# Mutating an antibody Fv against a NifU family protein

The target was a NifU family protein from Erysipelotrichaceae, possibly a single domain of it. The site lay mostly on helices, with charged side chains alongside hydrophobic ones.

Target sequence: MNEKKVEKVLDKIRPYIQRDGGDVTLDHLQDDIAYVRFHGACVGCMSLDATFYGGIRDLLLEELPQLRDVRIISDNMY

Starting Fv: VH: EVQLEQSGAELMKPGASVKISCKATGYTSKANMIEWIKQRPGHSLEWIGEIILKLGAEYYNEKVKGKVTFTADASSNTAYMQLSSLTSEDSAVYYCARLIGSNIYWGQGTTLTVSS VL: DIELTQSPATLSVTPGDSVSLSCRASQSIDDDLHWYQQKSHESPRLLIKYATELASGIPSRFSGSGSGTDFTLSINSVETEDFGVYFCQQDGRPPYTFGGGTKLDIK

Predicted starting complex, target first:
């Protein structure tokens, strides 16, 4: 699995996150586990809940079947 | 394997609206990205945008802003594209496509003819 | 938007000839360029992904080269089933764009 392929899938969702003042980046890829980081001040202003993050995780795993897992990190998640 | 079945050809008058469907079969109903592409006769392909069915997330080419609306029915794995205020420039074959991993699956195309 | 310029517009060849089709991007797109074949009244068929990678089920007579702005699709020993239109497509920067196409006529 390489990071460019993960970034391609993230590019398809990044505009939706950016419309609400956030961003999403691939933090790193280790042992076929993608660590994805959400940025920005939008946690309190957006409906980015566990269902949305789970949907993104499921999307990445479906689009990149060689991934073992996706772990989602948010700068503003509590 | 994945198959994309599009709705049939449409003959429309200027000013009308039309809705084209794209149903995915042969794959589970997880979140799917569906791309929409336009091809006018004798022209190249033009990317319209995409929808992620389970998230209802949509991205449009700026060139089609206000002309095109994507919707979806995740329970039936069907994506829809609506074109409004039809003109002769909307006459084209419209494709849906699905990229999974390194493979791409195309619908058979839907021919739209707008006759003045 | 990134413009993809394909040349030549039309290429007439005899089966057995080897040919090269050009695609030039208006800005660098690294290797985010893909090649499609489209036959009359059919959906496009992916041939080459990421400039050089042969897609599944595509005969080895097809190959791709290039990076940055200059890309080439090569067909070694053209066969009669190869006629049609060939498009390059980029997905390095939205909106994704296609070249104008090269028509390959078998003569």
């Amino acid at each position: 699995m390489n990071e460019k392929k993960v970034e391609k899938v993230l590019d398809k969702i990044r505009p939706y996150i950016q419309r609400d003042g956030g961003d999403v980046t691939l933090d790193h890829l280790q042992d076929d586990i993608a660590y994805v980081r959400f940025h920005g001040a939008c946690v309190g202003c957006m409906s980015l809940d566990a269902t949305f993050y789970g949907g993104i995780r499921d999307l990445l795993l479906e689009e990149l079947p060689q991934l073992r897992d996706v772990r989602i990190i948010s700068d503003n998640m509590y | 394997e994945v198959q994309l079945e599009q709705s049939g050809a449409e003959l429309m008058k200027p000013g009308a609206s039309v809705k084209i469907s794209c149903k995915a079969t042969g794959y589970t109903s997880k979140a799917n990205m569906i791309e929409w592409i336009k091809q006018r006769p004798g022209h190249s392909l033009e990317w319209i945008g995409e929808i992620i069915l389970k998230l209802g997330a949509e991205y449009y080419n700026e060139k089609v802003k206000g002309k095109v609306t994507f919707t979806a029915d995740a329970s039936s794995n069907t994506a829809y594209m609506q074109l409004s205020s039809l003109t002769s420039e909307d006459s084209a074959v419209y494709y849906c496509a699905r990229l999974i991993g390194s493979n791409i699956y195309w619908g058979q195309g839907t021919t739209l003819t707008v006759s003045s | 938007d990134i413009e993809l310029t394909q040349s030549p517009a039309t290429l007439s060849v005899t089966p057995g000839d080897s040919v090269s089709l050009s695609c030039r991007a208006s800005q660098s797109i690294d290797d985010d360029l893909h090649w499609y074949q489209q036959k009359s009244h059919e959906s496009p068929r992916l041939l080459i992904k990421y400039a050089t990678e042969l897609a599944s089920g595509i005969p080895s007579r097809f190959s791709g080269s290039g990076s940055g702005t200059d890309f080439t699709l090569s067909i070694n020993s053209v066969e009669t089933e190869d006629f049609g239109v060939y498009f390059c497509q980029q997905d390095g920067r939205p909106p994704y764009t296609f070249g104008g196409g090269t028509k390959l006529d078998i003569k």

All structures and binding outcomes here were computed from models of the complex, and none was measured. Numbering runs sequentially along each chain and follows no antibody scheme. Binder residues are marked VH or VL, and all others belong to the target.

At the start, VL Asp31, VL Asp32 and VL Asp91 formed salt bridges with target Lys4 or Lys8. VH Glu35 paired with Lys12, and VH Arg98 with Glu62 and Glu63. Other VH residues rested against target Pro15, Tyr16, Gly55 and Leu59. Each step mutated the running best and was compared with it.

## Step 1: VL Asp31Trp and VL Gly92Glu

These mutations probably left the binder holding the target about as tightly, according to the model. VL Trp31 found no steady partner to replace the aspartate's salt bridge to Lys4, and VL Asp32 lost its bridge to that lysine too. VL Glu92 only grazed Lys8. The Lys4 bridges therefore seemed dispensable, and the starting design remained the running best.

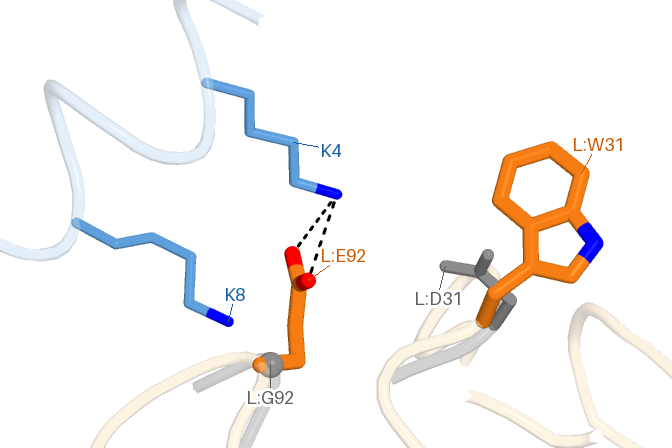
VL Asp31Trp and VL Gly92Glu near target Lys4 and Lys8, with the old binder laid onto the new pose, old side chains gray, new ones orange and target residues blue. Dashes in these pictures mark polar contacts in a single prediction; the description keeps to bonds found in a majority of the models.

## Step 2: VH Ile100Arg

For VH Ile100Arg, the model expected binding to hold. The isoleucine had only brushed Glu62, whereas the arginine formed a salt bridge with Glu63. It also brought a positive charge close to Lys12, which lost its bridge to VH Glu35. Gain and cost may have cancelled, and the mutation was not kept.

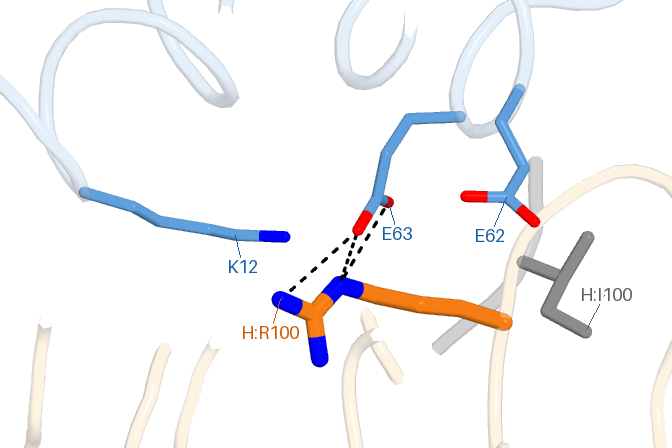
VH Ile100Arg with target Lys12, Glu62 and Glu63.

## Step 3: VH Leu99Asp

The VH Leu99Asp variant was predicted to bind more readily than the running best, and replaced it. In CDR-H3, a leucine that scarcely reached Glu63 became an aspartate paired with Lys12. VL Tyr50 also settled against Lys8, although the bridges from VH Arg98 to Glu62 and VL Asp32 to Lys4 disappeared. Trading an underused hydrophobic side chain for a countercharge to Lys12 plausibly explained the gain.

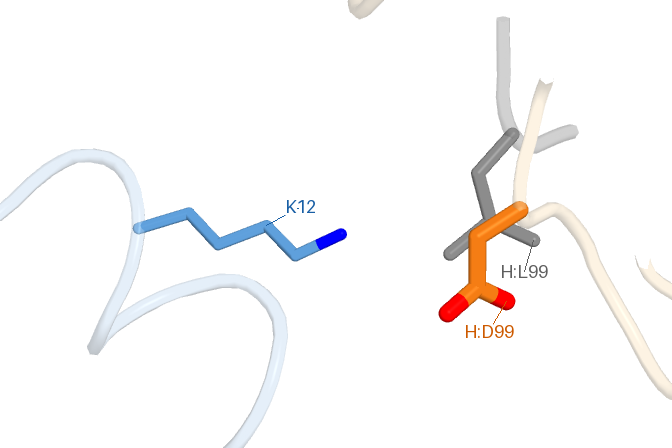
VH Leu99Asp with target Lys12.

## Step 4: VH Glu58Ser and VL Asp32Tyr

When these mutations entered the running best, predicted binding improved greatly, and both were carried forward. In CDR-L1, VL Tyr32 exchanged the aspartate's bridge to Lys8 for packing against Lys8 and Asp11, plus a hydrogen bond to Asp11. Tyrosine suits such a spot because its ring can lie along a lysine while its hydroxyl engages a carboxylate.

In CDR-H2, VH Ser58 made a backbone hydrogen bond to Arg19, which the glutamate had hardly reached. VH Arg98 also regained Glu62. Neither mutation could be credited alone.

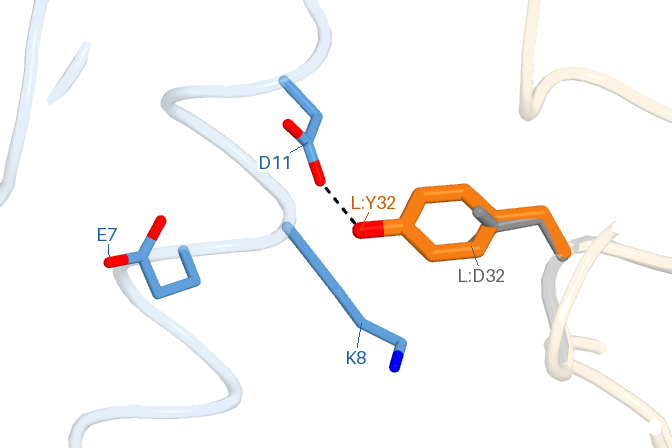
VL Asp32Tyr with target Glu7, Lys8 and Asp11, the old binder laid onto the new pose.

## Step 5: VH Ile52Val, VH Ser102Asp and VL Gly92Arg

In predicted binding, this variant was severely impaired, and it was discarded. VH Ile52 had rested on Tyr16, but the shorter valine merely brushed Leu59. The pose shifted, separating VH Glu50 from Tyr16 and breaking the bond from VH Ser58 to Arg19. VH Asp102 gained a salt bridge to Lys5 and a hydrogen bond to Gln66, while VL Arg92 found no lasting partner. The new polar contacts apparently could not repay the losses around Tyr16.

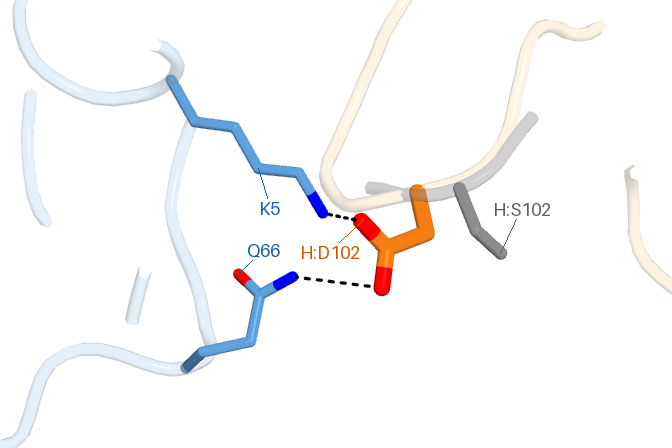
VH Ser102Asp with target Lys5 and Gln66, the old binder laid onto the new pose.

## Step 6: VH Tyr59Phe and VH Gly101Glu

The predicted effect of this pair was weaker binding, so neither was kept. VH Tyr59 had spanned Pro15, Tyr16 and Arg19, whereas phenylalanine, lacking the hydroxyl, retained only Tyr16. VH Glu101 lay against Pro65 but added negative charge near Glu62 and Glu63, and VH Arg98 lost its bridge to Glu62. Either change could have been responsible.

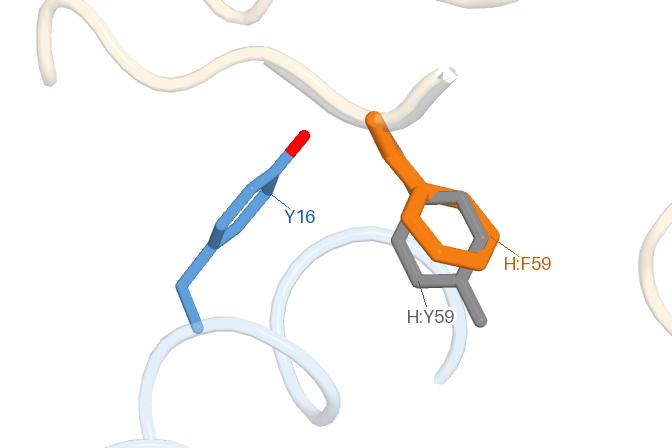
VH Tyr59Phe with target Tyr16, the old binder laid onto the new pose.

## Step 7: VH Ile100Arg

On the newer running best, VH Ile100Arg probably left the modelled binding just as tight. The isoleucine's packing against Glu62 became a salt bridge with the same residue. Charged groups pay to shed water, which may have made this an even trade. The running best stayed as it was.

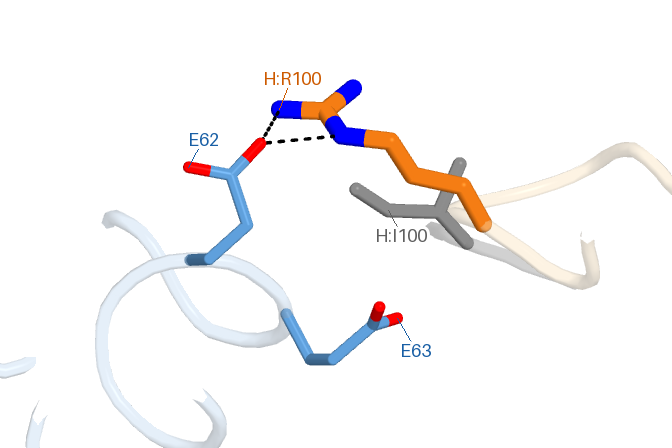
VH Ile100Arg with target Glu62 and Glu63.

## Step 8: VH Tyr59His and VH Asp99Ser

For this pair, the model expected binding to fall sharply. VH Ser99 lost the aspartate's salt bridge and backbone hydrogen bond to Lys12. In a shifted pose, VH His59 lay against Lys12 instead of Pro15, Tyr16 and Arg19. VH Glu50 also turned from Tyr16 to Lys12, and VH Ile52 left Tyr16. Two anchors seemed to have been disturbed at once, and the variant was dropped.

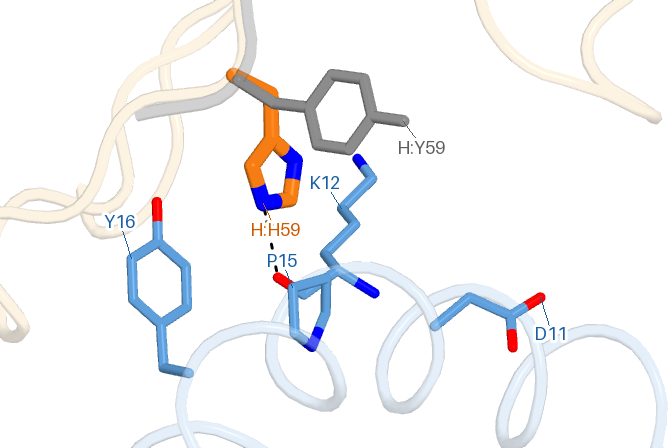
VH Tyr59His with target Asp11, Lys12, Pro15 and Tyr16, the old binder laid onto the new pose.

## Step 9: VH Ile51Leu, VH Tyr59His and VL Tyr50Lys

This variant was predicted to bind far less readily than the running best and was set aside. It could not be placed reliably on the target, so its contacts were unknown. VH Ile51 had only skimmed Tyr16. The likelier causes were removing the broad packing of VH Tyr59 and putting a positive charge where VL Tyr50 had rested on Lys8.

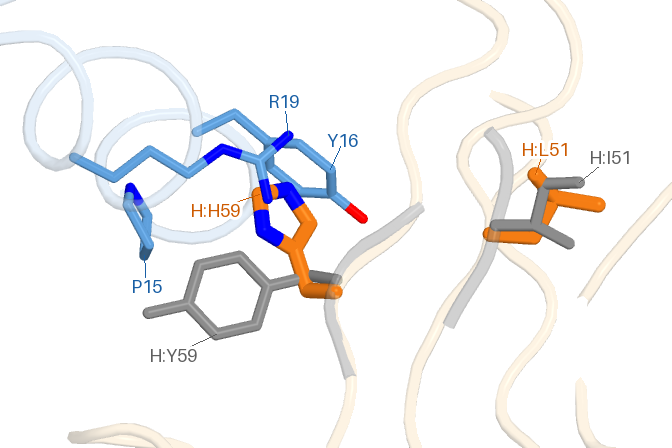
VH Tyr59His and VH Ile51Leu with target Pro15, Tyr16 and Arg19, the variant laid onto the earlier design's pose.

## Step 10: VH Ile100Arg, VH Gly101Arg and VL Gly92Arg

When these three arginines were introduced, computed binding improved, and the variant became the running best. VH Arg100 paired with Glu62. Where glycine had offered little, VH Arg101 packed against Glu63 and Pro65, hydrogen-bonded to the backbone of Glu62 and made a backbone hydrogen bond to Glu63. In CDR-L3, VL Arg92 gave a previously idle position a salt bridge to Asp11. VH Asp99 lost its backbone bond to Lys12 but kept its salt bridge.

Each arginine thus met an acidic partner. Since VH Ile100Arg alone had been neutral, the gain probably needed at least one of the other two.

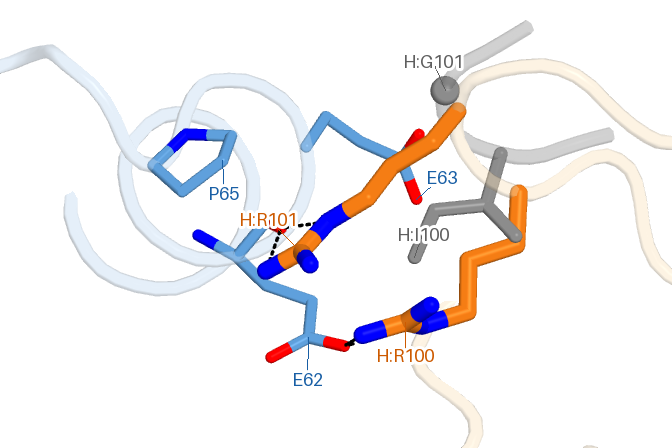
VH Gly101Arg and VH Ile100Arg with target Glu62, Glu63 and Pro65.

## Step 11: VH Gly56Arg and VH Ile104Pro

The expected effect of these mutations was weaker binding, and both were discarded. Neither position touched the target steadily, before or after. Yet VH Arg98 lost its bridge to Glu63, and VH Arg101 gave up contacts with Glu62 and Glu63 and approached the like-charged Lys12. Removing glycine or adding proline restricts the backbone, so altered loop shape was a plausible cause.

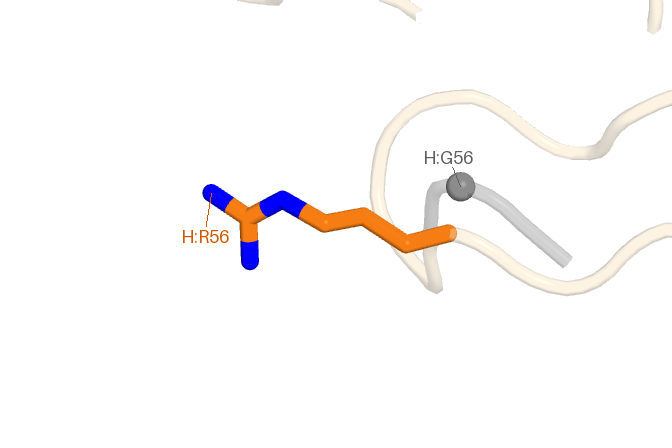
VH Gly56Arg, with no target residue close enough to be drawn.

## Step 12: VH Ser58Asp and VH Tyr59Asp

As far as predicted binding went, this variant was impaired, and it was not kept. VH Asp58 preserved the backbone hydrogen bond to Arg19. VH Asp59 still touched Tyr16 but no longer covered Pro15 or Arg19. Neither acid formed a salt bridge with that arginine, so the lost aromatic surface seemed to go uncompensated.

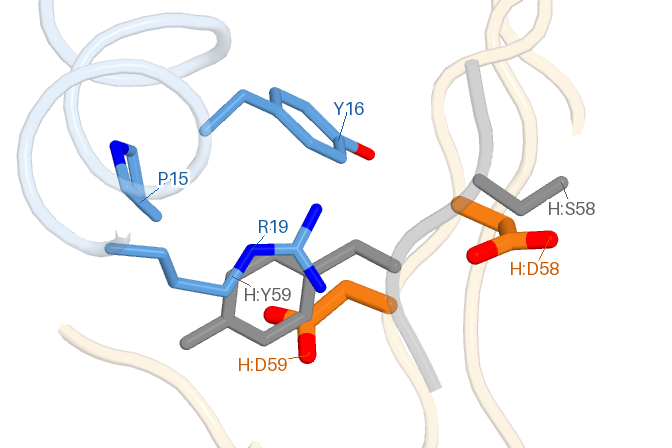
VH Tyr59Asp and VH Ser58Asp with target Pro15, Tyr16 and Arg19.

## Step 13: VH Ala57Gly and VL Tyr50Phe

By the model's estimate, this pair probably left the binder holding on far less tightly. Without its methyl group, VH Gly57 hardly reached Tyr16, while VL Phe50 packed against Lys8 as the tyrosine had. Glycine may also have loosened CDR-H2, but the contacts did not explain so large a drop. The running best stood.

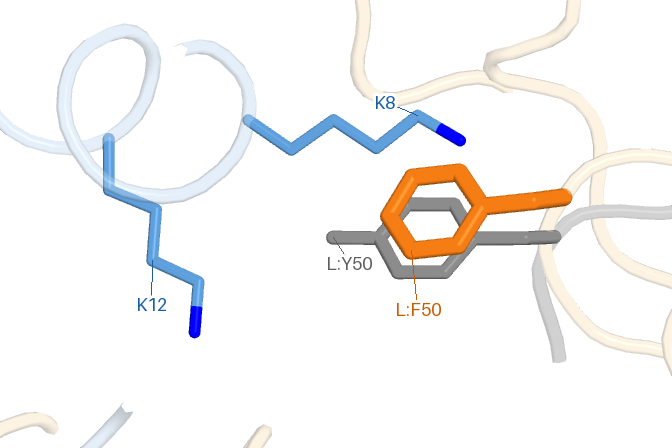
VL Tyr50Phe with target Lys8 and Lys12.

## Step 14: VH Ile52Leu, VH Tyr59Trp and VL Tyr32Leu

For these mutations, the model expected binding to fall steeply, and none was retained. No dependable pose emerged. Previously, VH Ile52 and VH Tyr59 had both pressed on Tyr16, and VL Tyr32 had made a hydrogen bond to Asp11 that a leucine side chain cannot supply. Hydrophobic replacements of different shape apparently did not suffice.

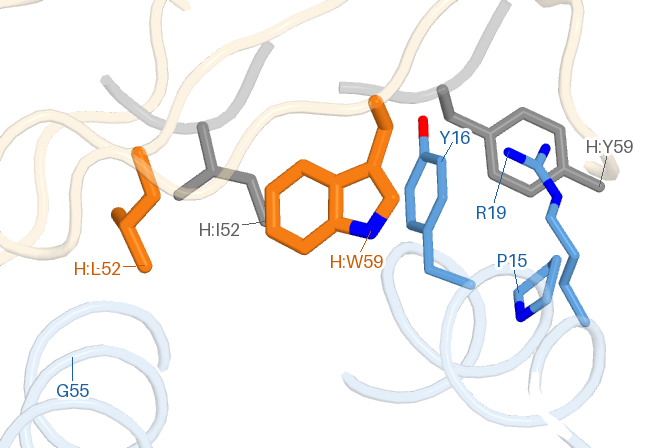
VH Tyr59Trp and VH Ile52Leu with target Pro15, Tyr16, Arg19 and Gly55.

## Step 15: VH Met33Ile, VH Ile52Val and VH Ser102Asp

This variant was predicted to bind much less readily than the running best and was rejected. VH Ile33 kept the packing against Lys12 and Leu59, VH Val52 stayed on Tyr16, and VH Asp102, like the serine, had no stable partner. VH Arg98 lost its bridge to Glu63, but that hardly accounted for the size of the decline.

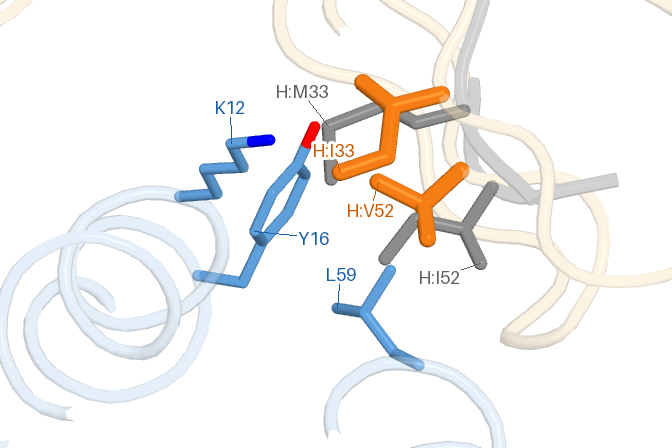
VH Met33Ile and VH Ile52Val with target Lys12, Tyr16 and Leu59.

## The final design

The overall best came from step 10. It carried Glu58Ser, Leu99Asp, Ile100Arg and Gly101Arg in VH, and Asp32Tyr and Gly92Arg in VL. Its interface was modelled with confidence, and its predicted binding far surpassed that of the starting Fv.

Final Fv: VH: EVQLEQSGAELMKPGASVKISCKATGYTSKANMIEWIKQRPGHSLEWIGEIILKLGASYYNEKVKGKVTFTADASSNTAYMQLSSLTSEDSAVYYCARDRRSNIYWGQGTTLTVSS VL: DIELTQSPATLSVTPGDSVSLSCRASQSIDDYLHWYQQKSHESPRLLIKYATELASGIPSRFSGSGSGTDFTLSINSVETEDFGVYFCQQDRRPPYTFGGGTKLDIK

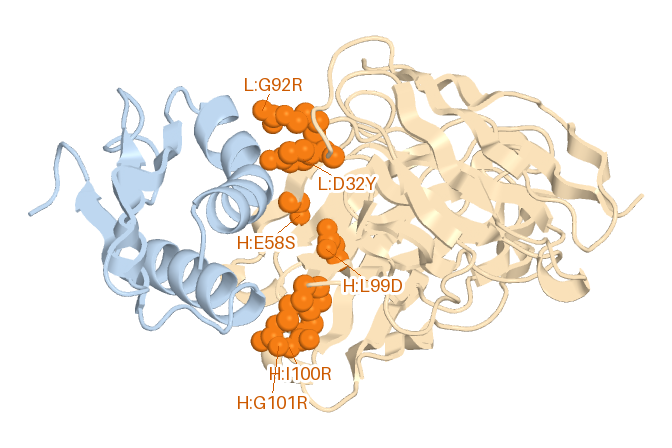
The whole final complex, with the target pale blue, the binder pale orange and side chains that differ from the start as orange spheres.

## What this target wants from a binder

The predictions favored charges matched locally: an acid at VH 99 for target Lys12, arginines at VH 98, 100 and 101 for Glu62 and Glu63, and an arginine at VL 92 for Asp11. Only VH Leu99Asp produced a gain when tried alone.

They also favored close packing, with tyrosines at VL 32 and VL 50 against Lys8, VH Met33 against Lys12 and Leu59, and VH Leu55 against Phe52, Gly55 and Ile56. Target Tyr16 was surrounded by VH Glu50, VH Ile52, VH Ala57 and VH Tyr59, while VH Ser58 held Arg19 through a backbone hydrogen bond.

Every variant that replaced VH Ile52, VH Ala57, VH Tyr59 or VL Tyr50 lost predicted binding, though each carried other mutations too. The predictions therefore argued against even conservative swaps at those positions and, more tentatively, against acids at VH 101 or 102, positive charge beside target Lys12, and mutations likely to reshape the loops.